# Varying a nanobody against a Cyclobacteriaceae ferredoxin subunit

The surface this nanobody covers is built from strands, their adjoining loops and a stretch of helix, with charged residues alongside hydrophobic ones. It belongs to a Cyclobacteriaceae ferredoxin subunit of a nitrite reductase or ring-hydroxylating dioxygenase.

Target sequence: MKEFTVGNSQDQVISLFPERVIKRVALGEKILGVMRVGMEFYAFENSCPHRGASLLQANINGQGEIICPLHQYRFDLKTGQVKAGYCRDLEVFPAILTEDGLKITVPDS

Starting nanobody: QVQLVESGGGVVQPGRSLRLSCAASGFISDNDVMGWYRQAPGKQRELVASIYDAFFVTNYADSVKGRFTISRDNSKNTMYLQMNSLKPEDTAVYYCAKKDVETVSRKTYWGQGTQVTVSS

Computed backbone of the complex, before any changes:
């Protein structure tokens, strides 16, 4: 596992990630979707586990689930657990805001 | 489309410093990940340091943390690696790289390398 620090401060991180906007962030060998909701951050693989559709423009419902735009599969953003659909869980990564920036942990490649 | 040219390598004594430069001839976006890699004889190429300006991310190999600093001057389209407290184990060919993370191809562009030799 490898930890990356995004940004240099809490204020900078909040500026980098507008509310509920999924940003594409390259960390190591991974390309992640990263989104802020309030002071919480969600980092996930940017391709739907079902058929690889991009999640960068996906909607998030009121239950904290990301909805794949192609076949409307739903995944819990905290755990990645598939909530609607027949596929593997969405890969999610710990993303924790600290005073020094946003800490995201990604598997080593 | 992009050409990367390294400079600043040489032969130095242990404990001394070198600064490598990587000049790019094409457009470099803040969303490009730039990096320095090195390859010693008989070893695989390894990442030394990388910089991702769009999100203020830098990354260093454990073996160089605290000694090496990566930076980028966008006005000169140039990336640098400041190498302090050099050790014999830092001896390698150093390569500049650009990774295009915005396109589907995700192509990596490499320079031709510059030799760094640290010896008594």
């Amino acid at each position: 596992m490898k930890e990356f620090t995004v940004g240099n401060s809490q204020d900078q991180v909040i500026s980098l990630f507008p509310e509920r906007v999924i940003k594409r962030v390259a960390l190591g060998e991974k390309i992640l979707g990263v989104m802020r909701v309030g002071m919480e951050f969600y980092a996930f693989e940017n391709s739907c586990p079902h058929r690889g559709a991009s999640l960068l423009q996906a909607n998030i419902n009121g239950q904290g689930e990301i909805i794949c735009p192609l076949h409307q599969y739903r995944f819990d953003l905290k755990t990645g657990q598939v909530k609607a659909g027949y596929c593997r869980d969405l890969e999610v990564f710990p993303a924790i805001l600290t005073e020094d920036g946003l800490k995201i942990t990604v598997p080593d490649s | 489309q992009v050409q990367l040219v390294e400079s600043g390598g040489g032969v130095v004594q242990p404990g001394r410093s070198l600064r490598l430069s990587c000049a790019a001839s094409g457009f470099i976006s803040d969303n490009d990940v730039m990096g320095w890699y090195r390859q010693a004889p008989g070893k695989q190429r390894e990442l030394v340091a990388s910089i991702y300006d769009a999100f203020f991310v830098t990354n260093y190999a454990d073996s160089v943390k605290g000694r090496f600093t990566i930076s980028r001057d966008n006005s000169k389209n140039t990336m640098y690696l400041q190498m302090n407290s050099l050790k014999p184990e830092d001896t390698a060919v150093y390569y500049c790289a650009k990774k295009d993370v915005e396109t589907v191809s995700r192509k990596t562009y490499w320079g031709q390398g510059t030799q760094v030799t640290v010896s008594s």

All structures and shifts in binding described here are predictions, not measurements. Residues are numbered sequentially along each chain, not by an antibody scheme. Each trial changes the best design so far, called the reference, and is compared with it.

## Trial 1: D53E, K99T, R106G

These changes are predicted to be neutral, so the reference stays. Binder position 53 makes no lasting contact either way. Thr99 loses a salt bridge to target Glu29, while Gly106 removes a positive charge near target Arg24; loss and relief may cancel.

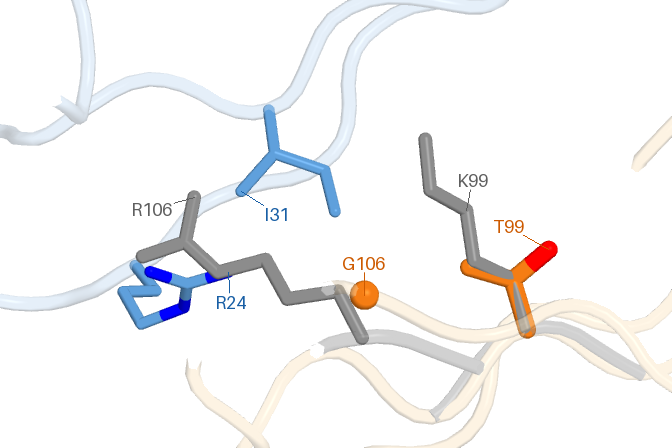
R106G and K99T near target Arg24 and Ile31, with old side chains gray, new ones orange and target residues blue. Dashes in these pictures mark polar contacts in a single prediction; the text follows the consensus of the predictions, so the two can differ.

## Trial 2: V33D, F56I, E102D

This variant scores far below the reference and cannot be placed reliably on the target. Binder Phe56 normally rests against target Gly7, Gln12 and Leu16, whereas Val33 and Glu102 only graze the surface. Losing the ring is plausibly costly, but no change is isolated.

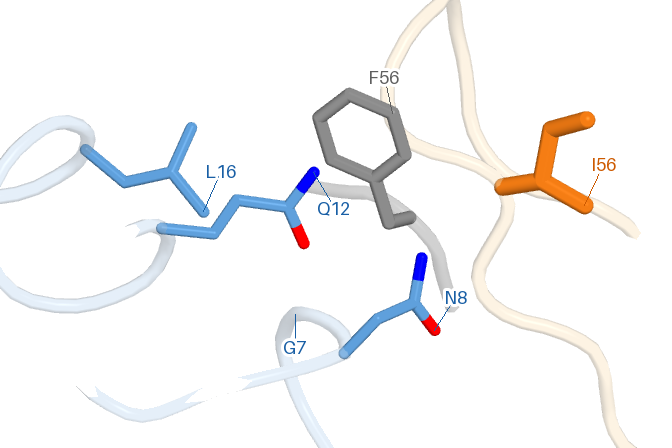
F56I overlaid beside target Gly7, Gln12 and Leu16.

## Trial 3: F55I, R106Q

Predicted affinity decreases sharply, and the binding mode becomes uncertain. In the reference, Phe55 lies among target Val6, Leu16, Phe17, Lys23 and Val25. Isoleucine may fill this largely hydrophobic site poorly, although R106Q could contribute.

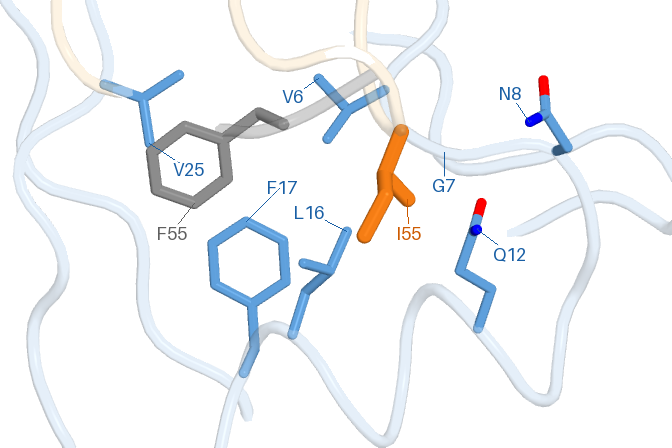
F55I overlaid among target Val6, Leu16, Phe17 and Val25.

## Trial 4: Y52D, R106D

The pair scores level with the reference and is not kept. Binder Asp52 gives up contact with target Val25 but hydrogen-bonds to the Ala26 backbone, and Asp106 turns repulsion from target Arg24 into a salt bridge. Losses elsewhere, including binder Lys99's salt bridge, may offset the gains.

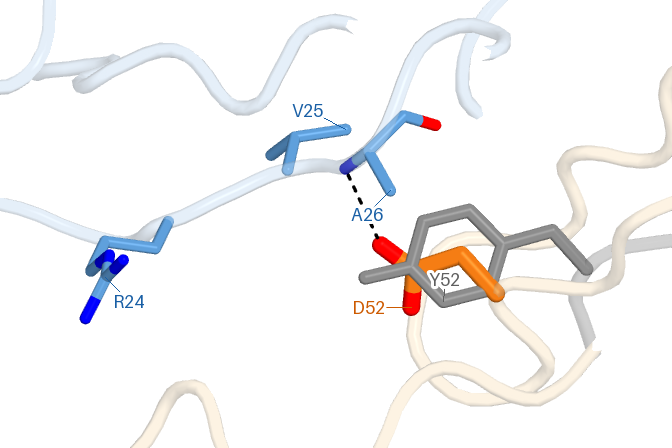
Y52D beside target Arg24, Val25 and Ala26.

## Trial 5: F56S, V57F, R106L

This combination is predicted to be strongly deleterious, and yields no dependable complex. Serine removes the binder's ring at 56, while phenylalanine adds bulk where Val57 meets target Val6 and Leu27. Either could disturb the fit of CDR2.

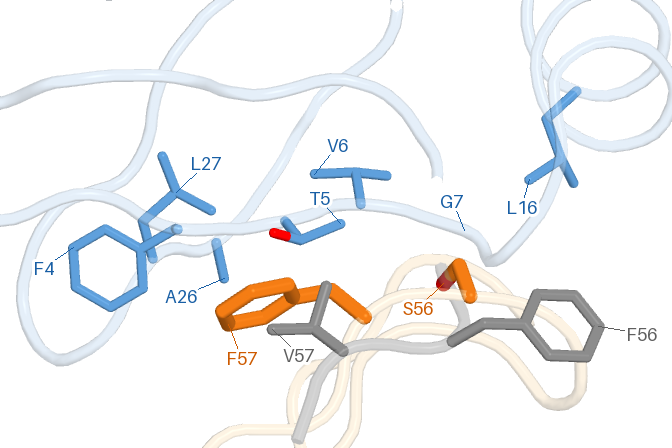
V57F and F56S near target Val6, Leu16 and Leu27.

## Trial 6: F55E, V101E

The variant underperforms badly in silico, with its placement unresolved. Burying a carboxylate in the hydrophobic site of binder Phe55 would probably be expensive, though the second glutamate may share the blame.

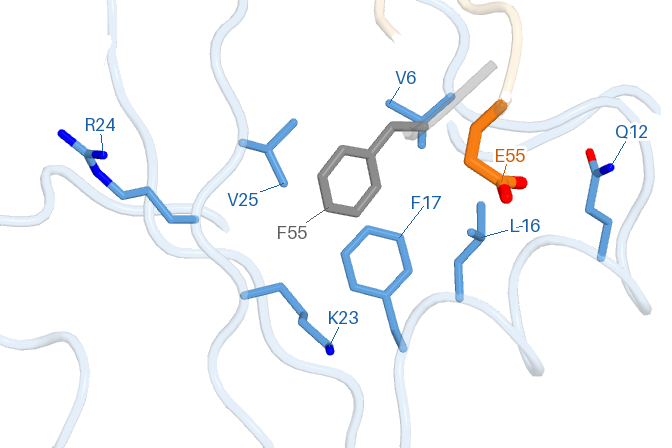
F55E overlaid among target Val6, Leu16, Phe17 and Val25.

## Trial 7: V101E

Alone, V101E scores below the reference. Binder Glu101 keeps the backbone hydrogen bond to target Arg24 and the contact with Ala26, and adds a salt bridge to Arg24. That pairing may not repay the cost of stripping water from the charges. The milder loss suggests that F55E did additional harm in trial 6.

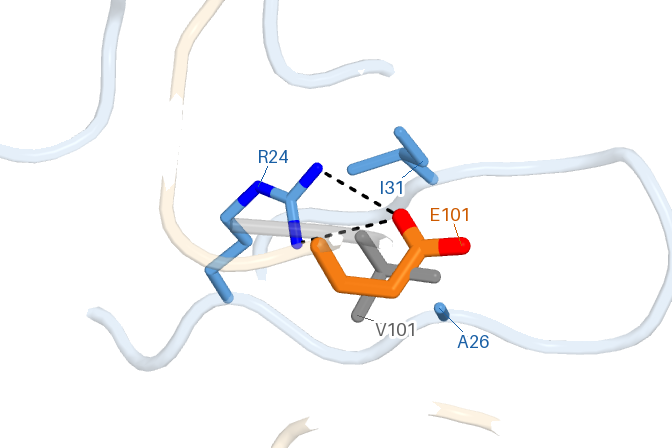
V101E beside target Arg24, Ala26 and Ile31.

## Trial 8: Y52F, K99R

This variant is predicted to bind more tightly and becomes the reference. Binder Phe52 covers target Val25 and Ala26 as tyrosine did, without the hydroxyl. Arg99 exchanges the salt bridge to target Glu29 for a hydrogen bond to the Gly28 backbone. This trial cannot separate their effects.

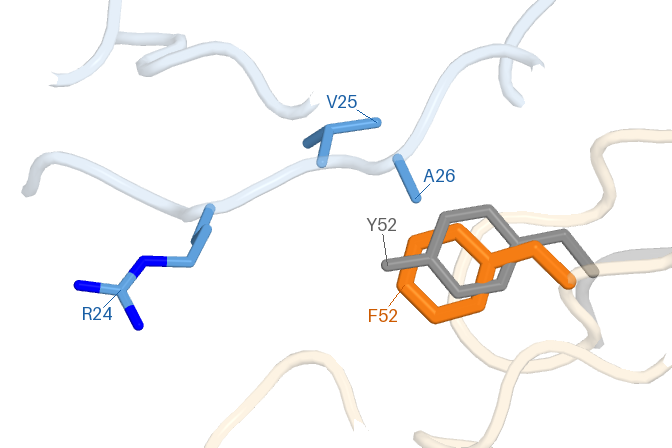
Y52F beside target Val25 and Ala26.

## Trial 9: V101Y

With V101Y, predicted affinity decreases greatly. Like the reference's valine, tyrosine touches target Arg24 and Ile31 and makes the backbone hydrogen bond, but binder Arg99 loses its bond to target Gly28. The ring may crowd CDR3, though the contacts hardly explain so large a drop.

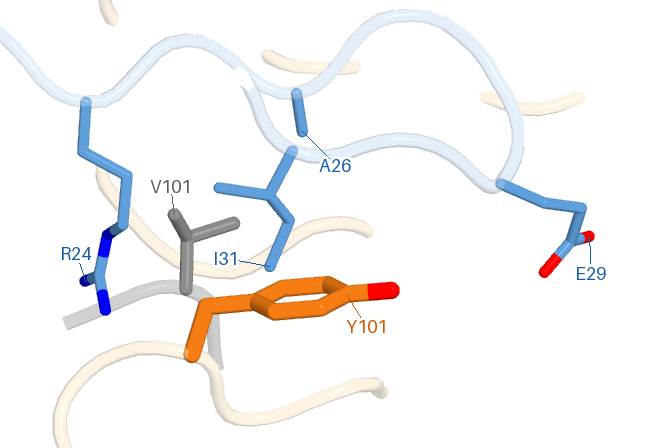
V101Y near target Arg24, Glu29 and Ile31.

## Trial 10: F56Q

F56Q is predicted to be deleterious. The binder trades packing against target Gly7, Gln12 and Leu16 for hydrogen bonds to Asn8 and Gln12. Broad nonpolar contact seems worth more here than bonds that water could also supply.

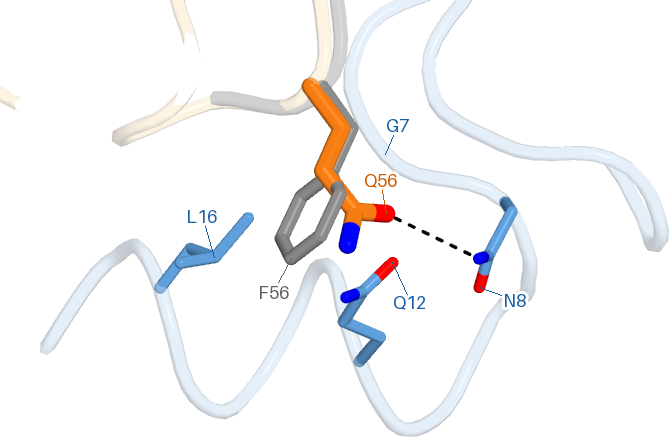
F56Q beside target Asn8, Gln12 and Leu16.

## Trial 11: V57M

This single change scores far below the reference, leaving no trustworthy binding geometry. The space that binder Val57 occupies against target Val6 and Leu27 probably suits a compact side chain better than long, flexible methionine.

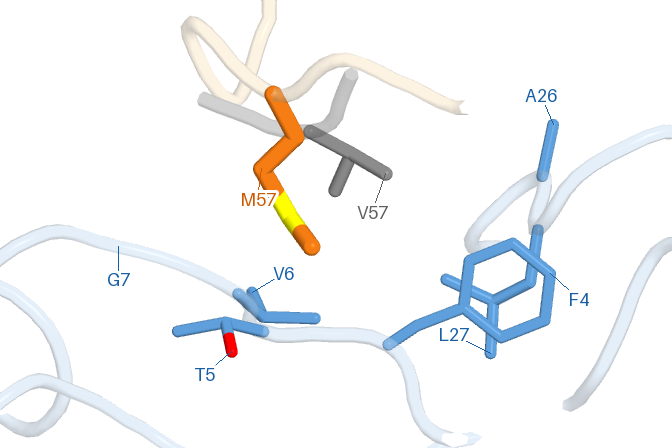
V57M overlaid near target Val6 and Leu27.

## Trial 12: T103F, V104P, S105D

These CDR3 changes outperform the reference in silico and are all carried forward. None of the old residues engages the target steadily. Now Phe103 and Pro104 brush target Arg24, Asp105 stays free, and binder Arg99 gains packing and a hydrogen bond with target Glu29. Proline may steady the loop, but the credit belongs to the group.

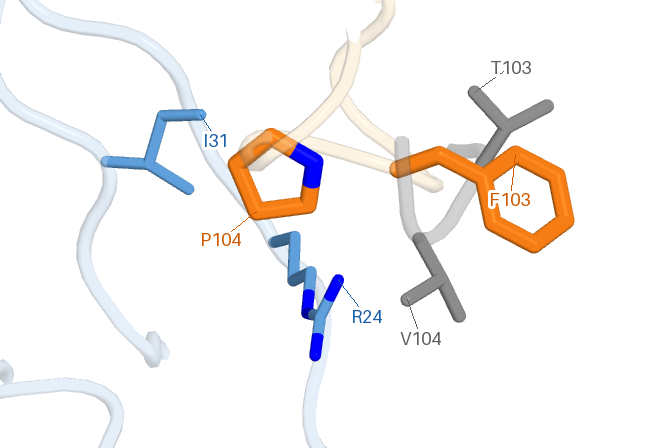
T103F and V104P near target Arg24 and Ile31.

## Trial 13: A54V, V57T, R99K

The variant is predicted to bind much more weakly, and its orientation is unclear. Binder Val54 adds bulk near target Leu16, Thr57 brings a hydroxyl to a nonpolar contact, and Lys99 replaces an arginine bonded to the target backbone. Their effects are confounded here.

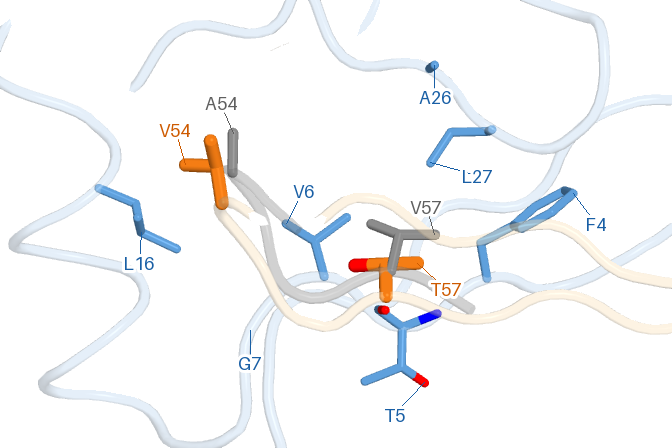
V57T and A54V overlaid near target Val6, Leu16 and Leu27.

## Trial 14: F55Q, N59L, P104N

This set scores far below the reference, without a credible docked structure. Glutamine makes binder position 55 polar, leucine cannot reproduce Asn59's side-chain hydrogen bond to target Lys2, and CDR3 loses its proline. Any of these could matter.

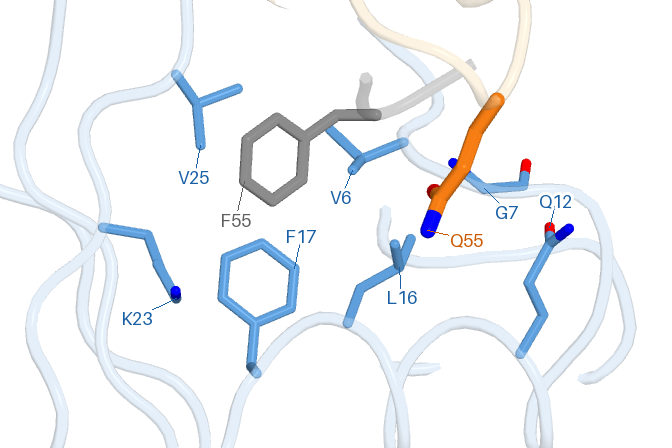
F55Q overlaid among target Val6, Leu16, Phe17 and Val25.

## Trial 15: F55V

Predicted affinity decreases with F55V. Binder Val55 still reaches target Val6 and Val25 and keeps the backbone hydrogen bond to Gly7, but loses Leu16, Phe17 and Lys23. The site appears to need size as well as hydrophobicity.

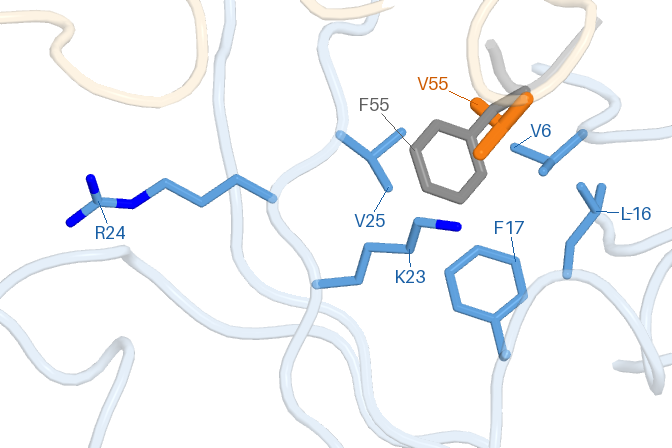
F55V among target Val6, Leu16, Phe17 and Val25.

## Trial 16: F55N, F56L, E102D

Together these underperform severely in silico, and no reliable arrangement emerges. The binder loses both rings that lie against target Leu16, a likely cause. Shortening Glu102, which has a backbone hydrogen bond with target Arg24, may also count.

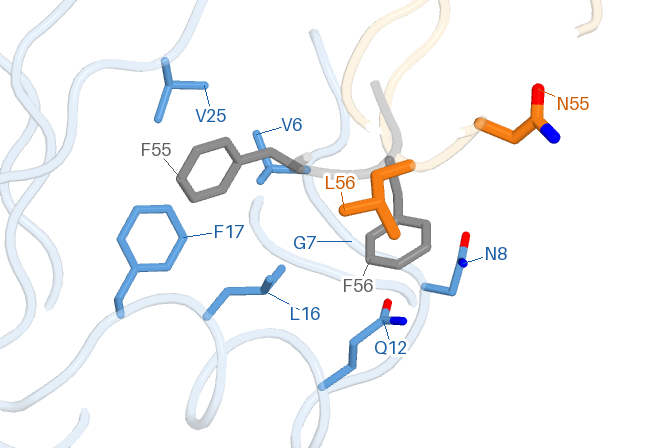
F55N and F56L overlaid near target Val6, Gln12 and Leu16.

## Trial 17: R99K

Restoring lysine is predicted to be beneficial and gives the new reference. Arginine's hydrogen bonds to target Gly28 and Glu29 disappear, and Lys99 finds no steady partner. However, binder Tyr37 now meets target Glu29 and Pro104 settles against target Arg24, so the gain may be indirect. This points to A54V or V57T as the problem in trial 13.

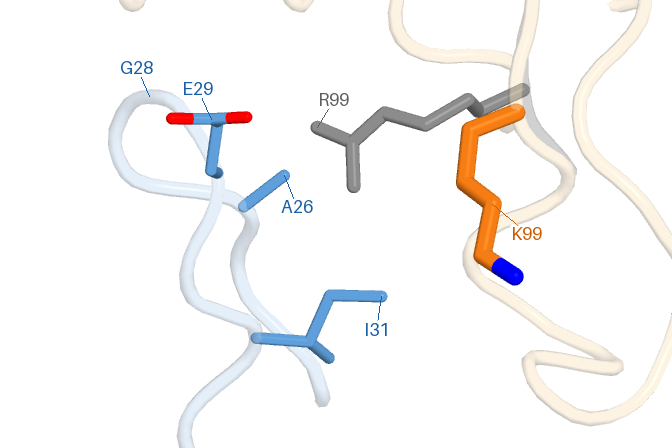
R99K near target Gly28 and Glu29.

## Trial 18: F52Y

Restoring tyrosine scores far below the reference. The ring still covers target Val25 and Ala26, but binder Val33 and Pro104 lose their packing against target Ala26 and Arg24, respectively. The hydroxyl may shift the fit, which suggests that Y52F drove the gain in trial 8.

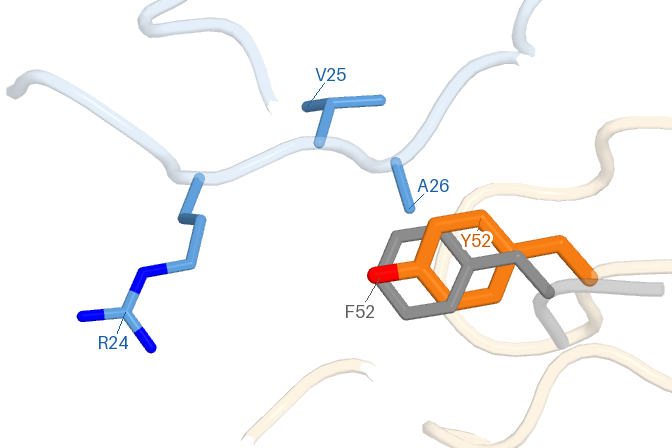
F52Y beside target Arg24, Val25 and Ala26.

## Trial 19: F52Y, F55Y

The double change is predicted to bind far more weakly. Binder Tyr55 keeps most of phenylalanine's contacts but loses target Lys23. The packing losses of trial 18 recur, and a restored salt bridge from Lys99 to target Glu29 brings no rescue. Since F52Y alone is so costly, the effect of F55Y remains unclear.

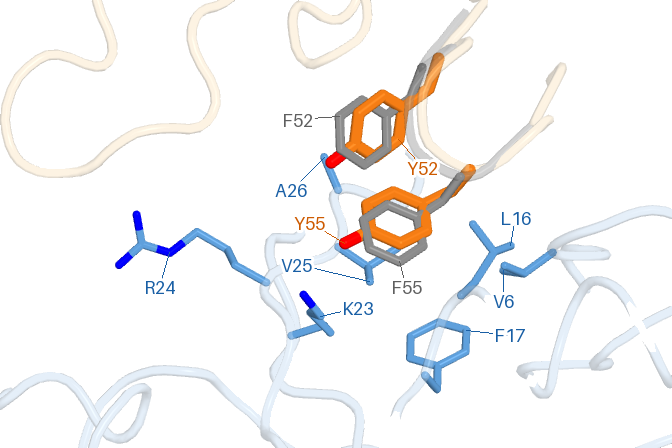
F55Y and F52Y near target Leu16, Lys23, Val25 and Ala26.

## The resulting design

The best design comes from trial 17 and scores far above the start, with a confidently modelled interface. It carries Y52F, T103F, V104P and S105D, with position 99 back to lysine.

Final sequence: QVQLVESGGGVVQPGRSLRLSCAASGFISDNDVMGWYRQAPGKQRELVASIFDAFFVTNYADSVKGRFTISRDNSKNTMYLQMNSLKPEDTAVYYCAKKDVEFPDRKTYWGQGTQVTVSS

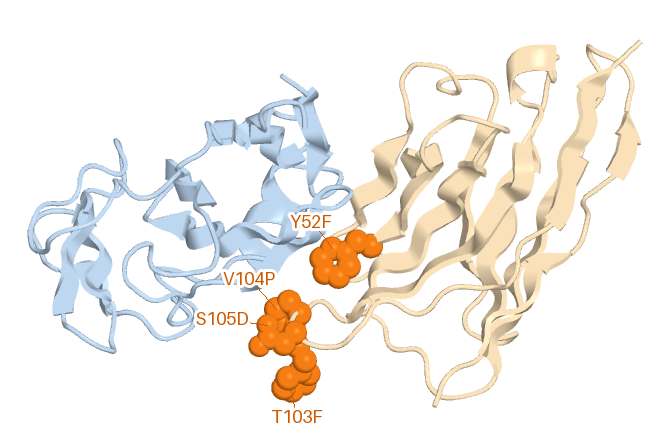
The final complex, with the target pale blue, the binder pale orange and side chains that differ from the start as orange spheres.

## What this target wants from a binder

The predictions favor a hydrophobic CDR2: Phe55 filling the site around target Val6, Leu16, Phe17 and Val25, Phe56 against the helix, compact Val57 beside target Leu27, and phenylalanine rather than tyrosine at 52. Around this core, binder Asn59 and Tyr60 hydrogen-bond to target Lys2, and Tyr37 to target Glu29, though none is tested alone.

In CDR3, they favor valine at 101 against target Arg24 and Ile31, lysine over arginine at 99, and Phe103, Pro104 and Asp105 as a group. They disfavor smaller or polar replacements at 55 and 56 and extra bulk at 57 or 101. An added hydrogen bond or salt bridge does not by itself raise predicted affinity on this surface; preserving close nonpolar packing appears to matter more.